# Fitting a minibinder to a charged helix-turn-helix surface

How does a small protein grip a surface that water already suits so well? Our target, an HTH domain-containing protein from Morganellaceae, presented arginines, carboxylates and hydroxyl groups beside a small hydrophobic patch. Any polar group that a binder covers gives up water and needs a partner in return.

Target sequence: MAIKLMVLGREGIFVALFTQQRLNQIFASILDEVVPQDELAKRFSVSTRTIRSDINEINALIQNYSAHILYERGHGYRLKVDDEALFAKLTQ

Starting minibinder, 68 residues: SVTPADIFRNELRDLIDLYIAFLQALKEAKSKKDRKRIVEAFIENLKSIVKTYKRDMKDLELELAERS

Predicted complex (target, then binder):
């Protein structure tokens, strides 16, 4: 079954991992760097509680692809990928 | 600091963007199947925006209560 969703956005119809664009944007931000929680909260104009909930929702999906976003105390959220080949299927 | 007005503005922006994208997608649709998919996506995205607003507002309320 398809793991991507049809999403209506400013640039038309596109395929994304999450219907909510904030989740797609958070995931994209964390792919190659550690991102502080307060930075995400400020960027998206939401509470830090919301950011924690968003990360949990992202993890619910990517754990099926051997990946997990971890919180590094004092630094922020980091992506850990245990199986690069399996995880790569999210980007194909 | 985040305010209730910020959360409402997030929802309003998302609703406006969704409606504009929906109208454009319908204009460009080439088949009945495409139009059906577009309507279904619109409904799902609309539900998601409303659900997100309610959750974000509750999260803000809880965070503010914890700080008081």
């Amino acid at each position: 079954m398809a793991i991507k969703l049809m999403v209506l956005g400013r640039e038309g119809i596109f395929v994304a991992l999450f219907t909510q664009q904030r989740l797609n944007q958070i995931f994209a931000s964390i792919l190659d760097e550690v991102v502080p929680q307060d930075e995400l909260a400020k960027r998206f104009s939401v509470s830090t509680r919301t950011i924690r909930s968003d990360i949990n929702e992202i993890n619910a999906l990517i754990q099926n692809y051997s990946a997990h976003i971890l919180y590094e105390r004092g630094h922020g959220y980091r992506l850990k990928v245990d199986d690069e080949a399996l995880f790569a299927k999210l980007t194909q | 600091s985040v305010t209730p007005a910020d959360i409402f503005r997030n929802e309003l922006r998302d609703l406006i963007d969704l409606y504009i994208a929906f109208l454009q997608a319908l204009k460009e649709a080439k088949s009945k199947k495409d139009r059906k998919r577009i309507v279904e996506a619109f409904i799902e995205n609309l539900k998601s925006i409303v659900k997100t607003y309610k959750r974000d507002m509750k999260d803000l309320e809880l965070e503010l209560a914890e700080r008081s």

Every structure and effect here was predicted by a model, and none was tested experimentally. Each candidate was built on the best design up to that point, which I'll call the working design.

## A41M+E63D

Binder A41 lay against target M6 and L8. Binder E63 touched target S47 and hydrogen-bonded to T48 and the backbone of T48 and R49. This candidate was predicted to bind about as well as the working design, so it was not kept.

M41 added target I13, and binder D17 paired with target R10, but the shorter D63 lost the hydrogen bonds. Gains and losses may have cancelled.

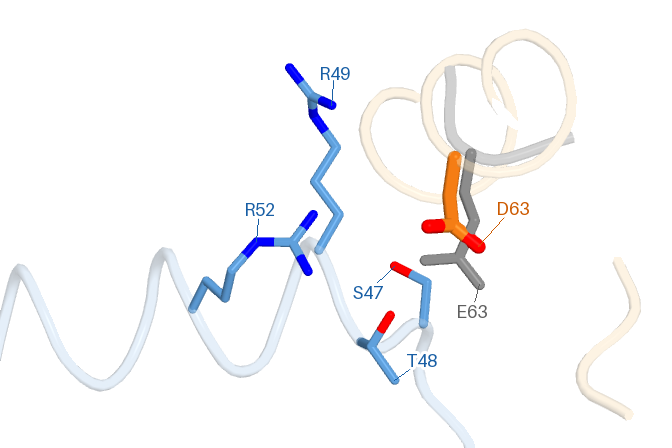
E63D near target S47, T48, R49 and R52, with the old side chain gray, the new one orange and target residues blue. Only one of the repeated predictions is pictured each time, with dashes for its possible hydrogen bonds; a bond that most other predictions lack is treated as absent in the text.

## E11F+R37K+S48N+E63D

Binder E11 and R37 had no steady partners, S48 touched target T19, and E63 held the target's S47–R49 segment. The likely effect, as computed, was neither stronger nor weaker binding, and the working design stood.

F11 and K37 stayed unengaged, N48 hydrogen-bonded to T19, and D63 kept only S47. Perhaps retaining the negative charge made that shortening tolerable.

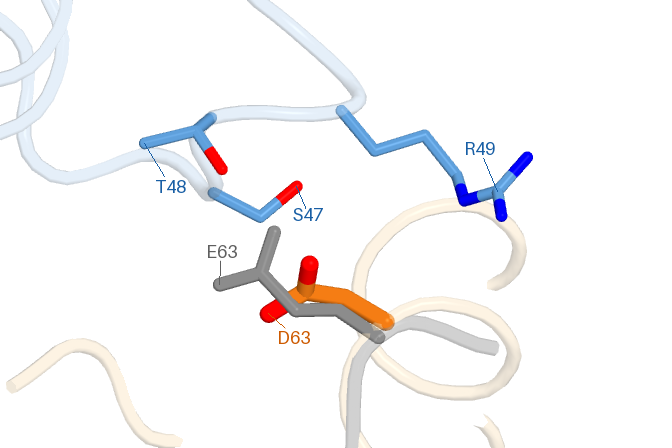
E63D beside target S47, T48 and R49.

## F22N+E63R

Binder F22 grazed target L8, while E63 bonded to target T48 and R49. Per the model, these changes probably lowered affinity sharply, and both were dropped.

No reliable pose emerged. I suspect repulsion between the new arginine and target R49, though losing phenylalanine could also have loosened the binder's core.

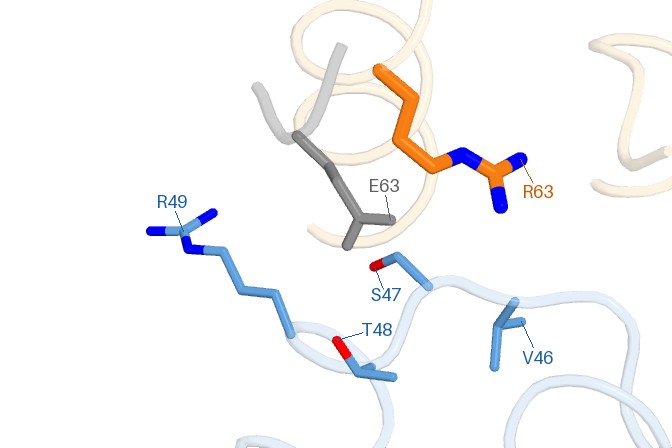
E63R beside target V46, S47, T48 and R49.

## V2T+T52S+D59Q+E66R

Binder V2 touched target S45 and V46, T52 met Q20, D59 engaged R49 and T50, and E66 paired with R49. This candidate was expected to bind far less tightly, and was discarded.

Its placement was uncertain, but removing two acids near target R49 while adding a positive charge plausibly hurt.

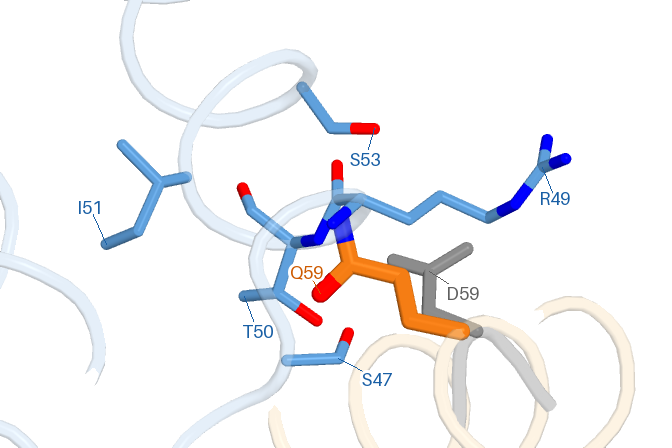
D59Q, laid onto the earlier design's pose, near target R49, T50 and S53.

## I7T+R37M+E44P+E66D

Binder I7 rested on target V46, R37 had no steady partner, E44 brushed target T19, and E66 paired with target R49. The predicted effect was much weaker binding, so nothing carried forward.

The model found no dependable arrangement. Proline inside the second helix is a natural suspect, since it interrupts backbone hydrogen bonding.

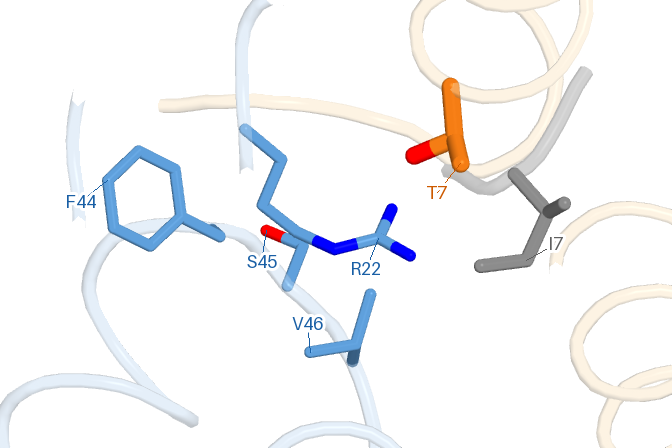
I7T near target R22, F44, S45 and V46.

## S48V+I49A

Binder S48 touched target T19, and its neighbor I49 made no lasting target contact. Per the model, the pair probably boosted affinity, and this became the working design.

V48 now lay against both T19 and Q20 of the target, while A49 stayed unengaged. Valine may have covered their carbon atoms better than serine, though neither change was tried alone.

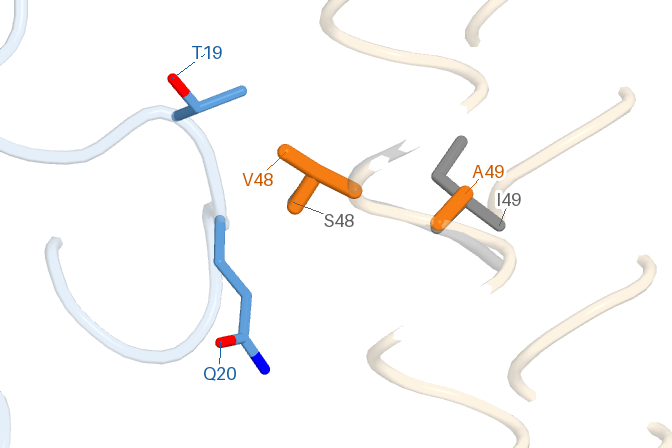
S48V+I49A with target T19 and Q20.

## F22L+N45I

Binder F22 skimmed target L8, and N45 lightly touched target M6, V7, L8 and T19. This candidate was predicted to bind less tightly than the working design, and was set aside.

Yet L22 settled onto L8, and I45 onto V7, L8 and T19. These closer contacts did not explain the loss.

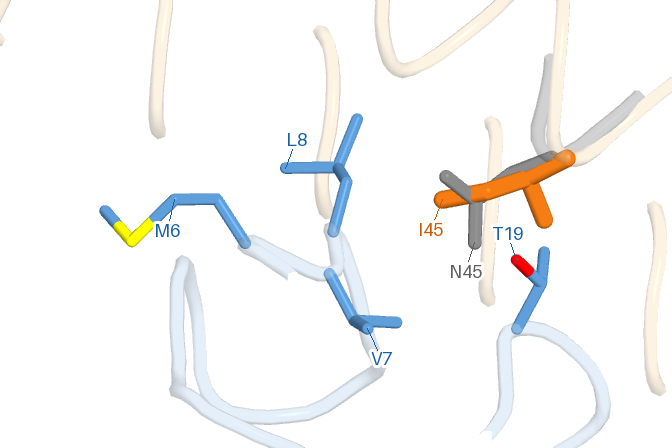
N45I among target M6, V7, L8 and T19.

## A21W+D59Q

Binder A21 sat against target L8 and G9. Binder D59 formed a salt bridge with target R49 and a hydrogen bond with T50. The computed effect was weaker binding, and neither change was kept.

W21 reached target L8 and I13, but binder F42 lost L8. Q59 hydrogen-bonded to R49, giving up the salt bridge and the T50 bond. Those losses apparently outweighed the gains, including bonds from binder R55 to target S53.

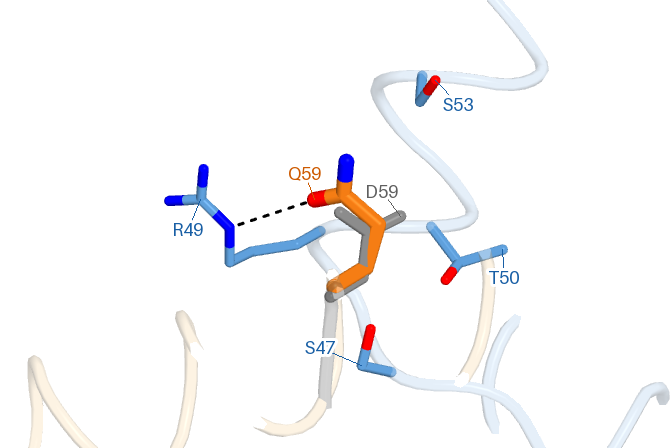
D59Q near target S47, R49, T50 and S53.

## D6E+E63K

Binder D6 just reached target S45, and E63 held target T48 and R49. According to the model, affinity probably fell steeply, so the working design stayed.

There was no trustworthy pose to inspect. Since D6E preserved its charge, the reversal near target R49 seems the likelier cause.

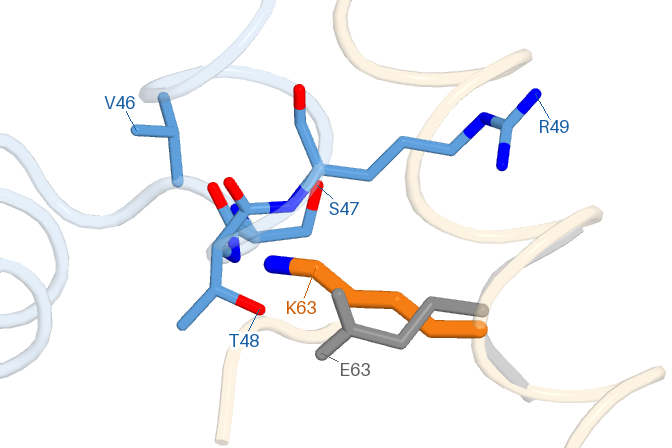
E63K, laid onto the earlier design's pose, near target S47, T48 and R49.

## N10Q+A25H+A41F+D59E

Binder N10 hydrogen-bonded to the target backbone at F44 and S45. A25 grazed target L8, A41 rested on it, and D59 held target R49 and T50. We had a prediction of far looser binding, and the candidate was dropped.

Its position was unresolved. Every side chain grew, so crowding or misplaced hydrogen-bonding groups could have been responsible.

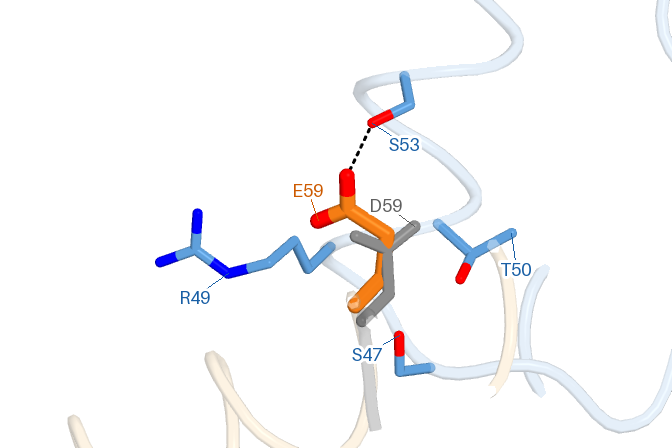
D59E near target S47, R49, T50 and S53.

## L18Y+S31G+R37E+N45M

Binder L18 leaned on target L8, loop residue S31 and helical R37 had no steady partners, and N45 brushed target M6–L8 and T19. The likely effect, as modelled, was stronger binding, and all four changes entered the working design.

Y18 lay against target G9, R10 and Q21, hydrogen-bonding to R10. G31 remained unengaged, while E37 and M45 made only glancing contacts. New salt bridges joined binder E11 to target R22 and binder D14 to target R10, although binder I7 lost target V46. Tyrosine, offering both a ring and a hydroxyl, may have shifted the first helix toward those arginines.

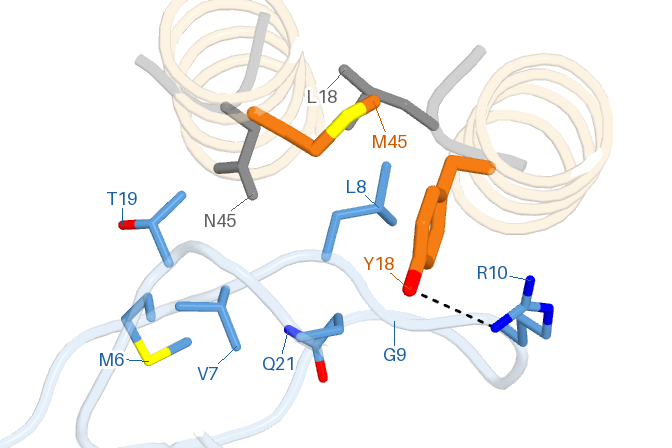
L18Y+N45M with target L8, G9, R10, T19 and Q21.

## R55E+L62E

Binder R55 bridged target D54 and E57, despite lying near the positive target R22. Binder L62 rested on target R49. Per the model, affinity probably dropped greatly, and the pair was rejected.

E62 gained a salt bridge to R49, but E55 had no steady partner, and binder E11 and D59 lost their bridges. An acid facing two target acids was probably the larger problem.

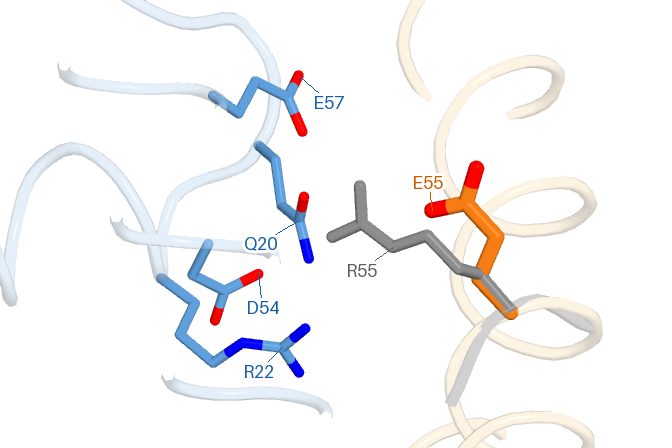
R55E near target Q20, R22, D54 and E57.

## V2F+F42W+T52A+L60K

Binder V2 touched target S45–S47, F42 met target L8, T52 met Q20, and L60 grazed S47. This candidate was expected to bind much less tightly, and went no further.

The model could not place it reliably. Larger rings may have spoiled close fits, but I can't separate the four changes.

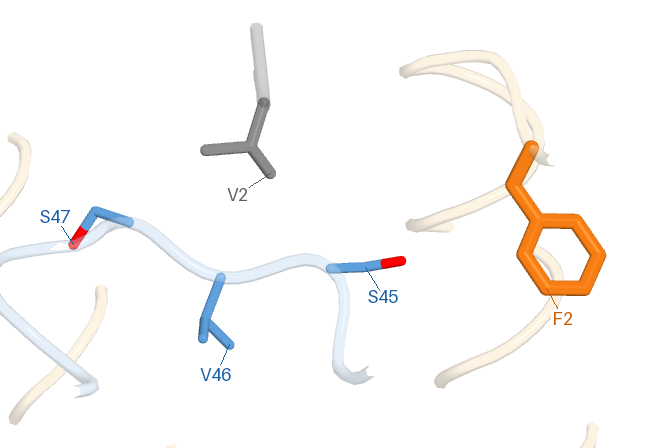
V2F, laid onto the earlier design's pose, near target S45, V46 and S47.

## Y18L+L62E

Binder Y18 engaged target G9, R10 and Q21, and L62 lay on target R49. The predicted effect was weaker binding, so the working design stood.

L18 returned to target L8, and the salt bridges from binder E11 and D14 vanished, while E62 again paired with R49. That reversal supported a role for tyrosine in positioning the helix, although L62E may have shared the cost.

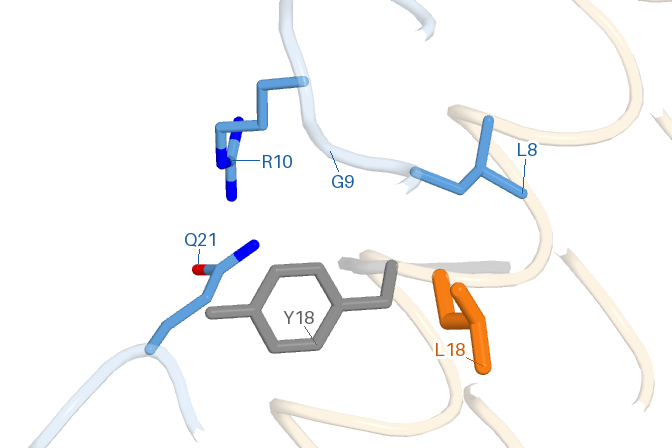
Y18L near target L8, G9, R10 and Q21.

## E11D+A41D+D59E+E63Q

Binder E11 paired with target R22, and A41 skimmed target M6, L8 and I13. D59 and E63 bonded along the target helix carrying R49. Per the model, these changes probably lowered affinity severely, and none was retained.

No dependable pose appeared. A charge beside the hydrophobic patch could have hurt, as could altering three well-placed acids.

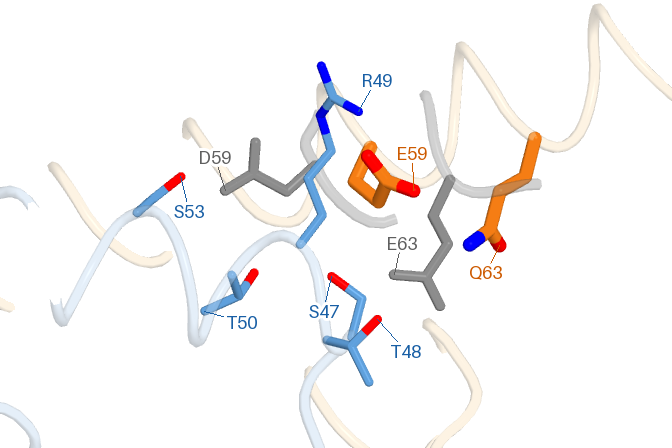
D59E+E63Q, laid onto the earlier design's pose, near target T48, R49, T50 and S53.

## E11G+D17I+Y18I+E63H

Binder E11 paired with target R22, D17 and Y18 held target R10, and E63 bonded to target T48 and R49. This candidate was predicted to bind far less tightly, and was discarded.

G11, I17 and I18 all lacked steady target contacts, and H63 touched target S47 and R49 without hydrogen bonds. Binder D14 also lost R10. Stripping away so many polar partners probably explained the fall.

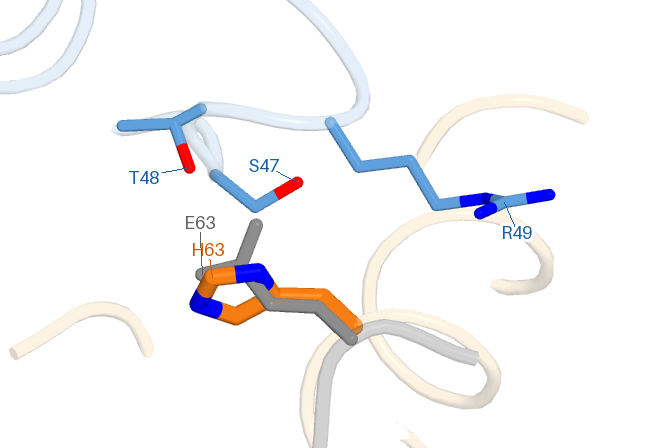
E63H beside target S47, T48 and R49.

## S48V+I49A+L18Y+S31G+R37E+N45M

The best design overall carried these six changes and was predicted to bind far better than the start, with a confidently modelled interface.

Final sequence: SVTPADIFRNELRDLIDYYIAFLQALKEAKGKKDRKEIVEAFIEMLKVAVKTYKRDMKDLELELAERS

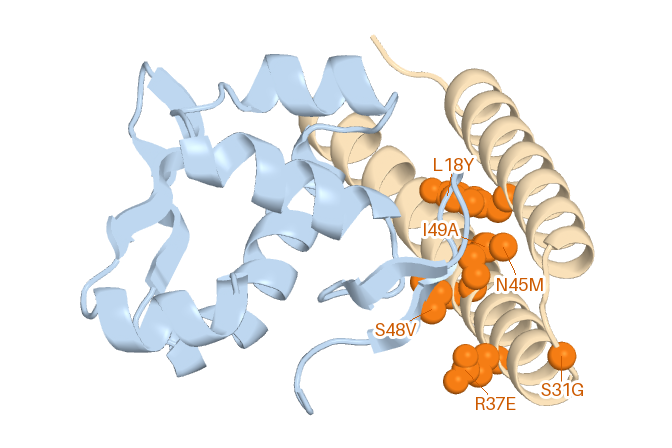
The final complex, with the target pale blue, the binder pale orange and side chains that differ from the start as orange spheres.

So what did this target want? The predictions favored acids facing its arginines: binder D14 and D17 at R10, E11 and D56 at R22, and D59 and E66 at R49. They also favored a positive R55 opposite target D54 and E57, and an acid at binder position 63, where glutamate reached the target backbone and aspartate appeared tolerable.

Around those charges, they favored binder Y18 against target R10, compact V48 and T52 at target T19 and Q20, and hydrophobic I38 and F42 on target I13 and L8. Binder V2 and N10 covered the target's F44–S47 stretch.

Because changes always came in groups, individual assignments remain inferences. Still, the predictions argued against reversing the charge at binder position 55 or 63, replacing D59, putting proline in the second helix, or crowding target L8 with larger aromatic rings.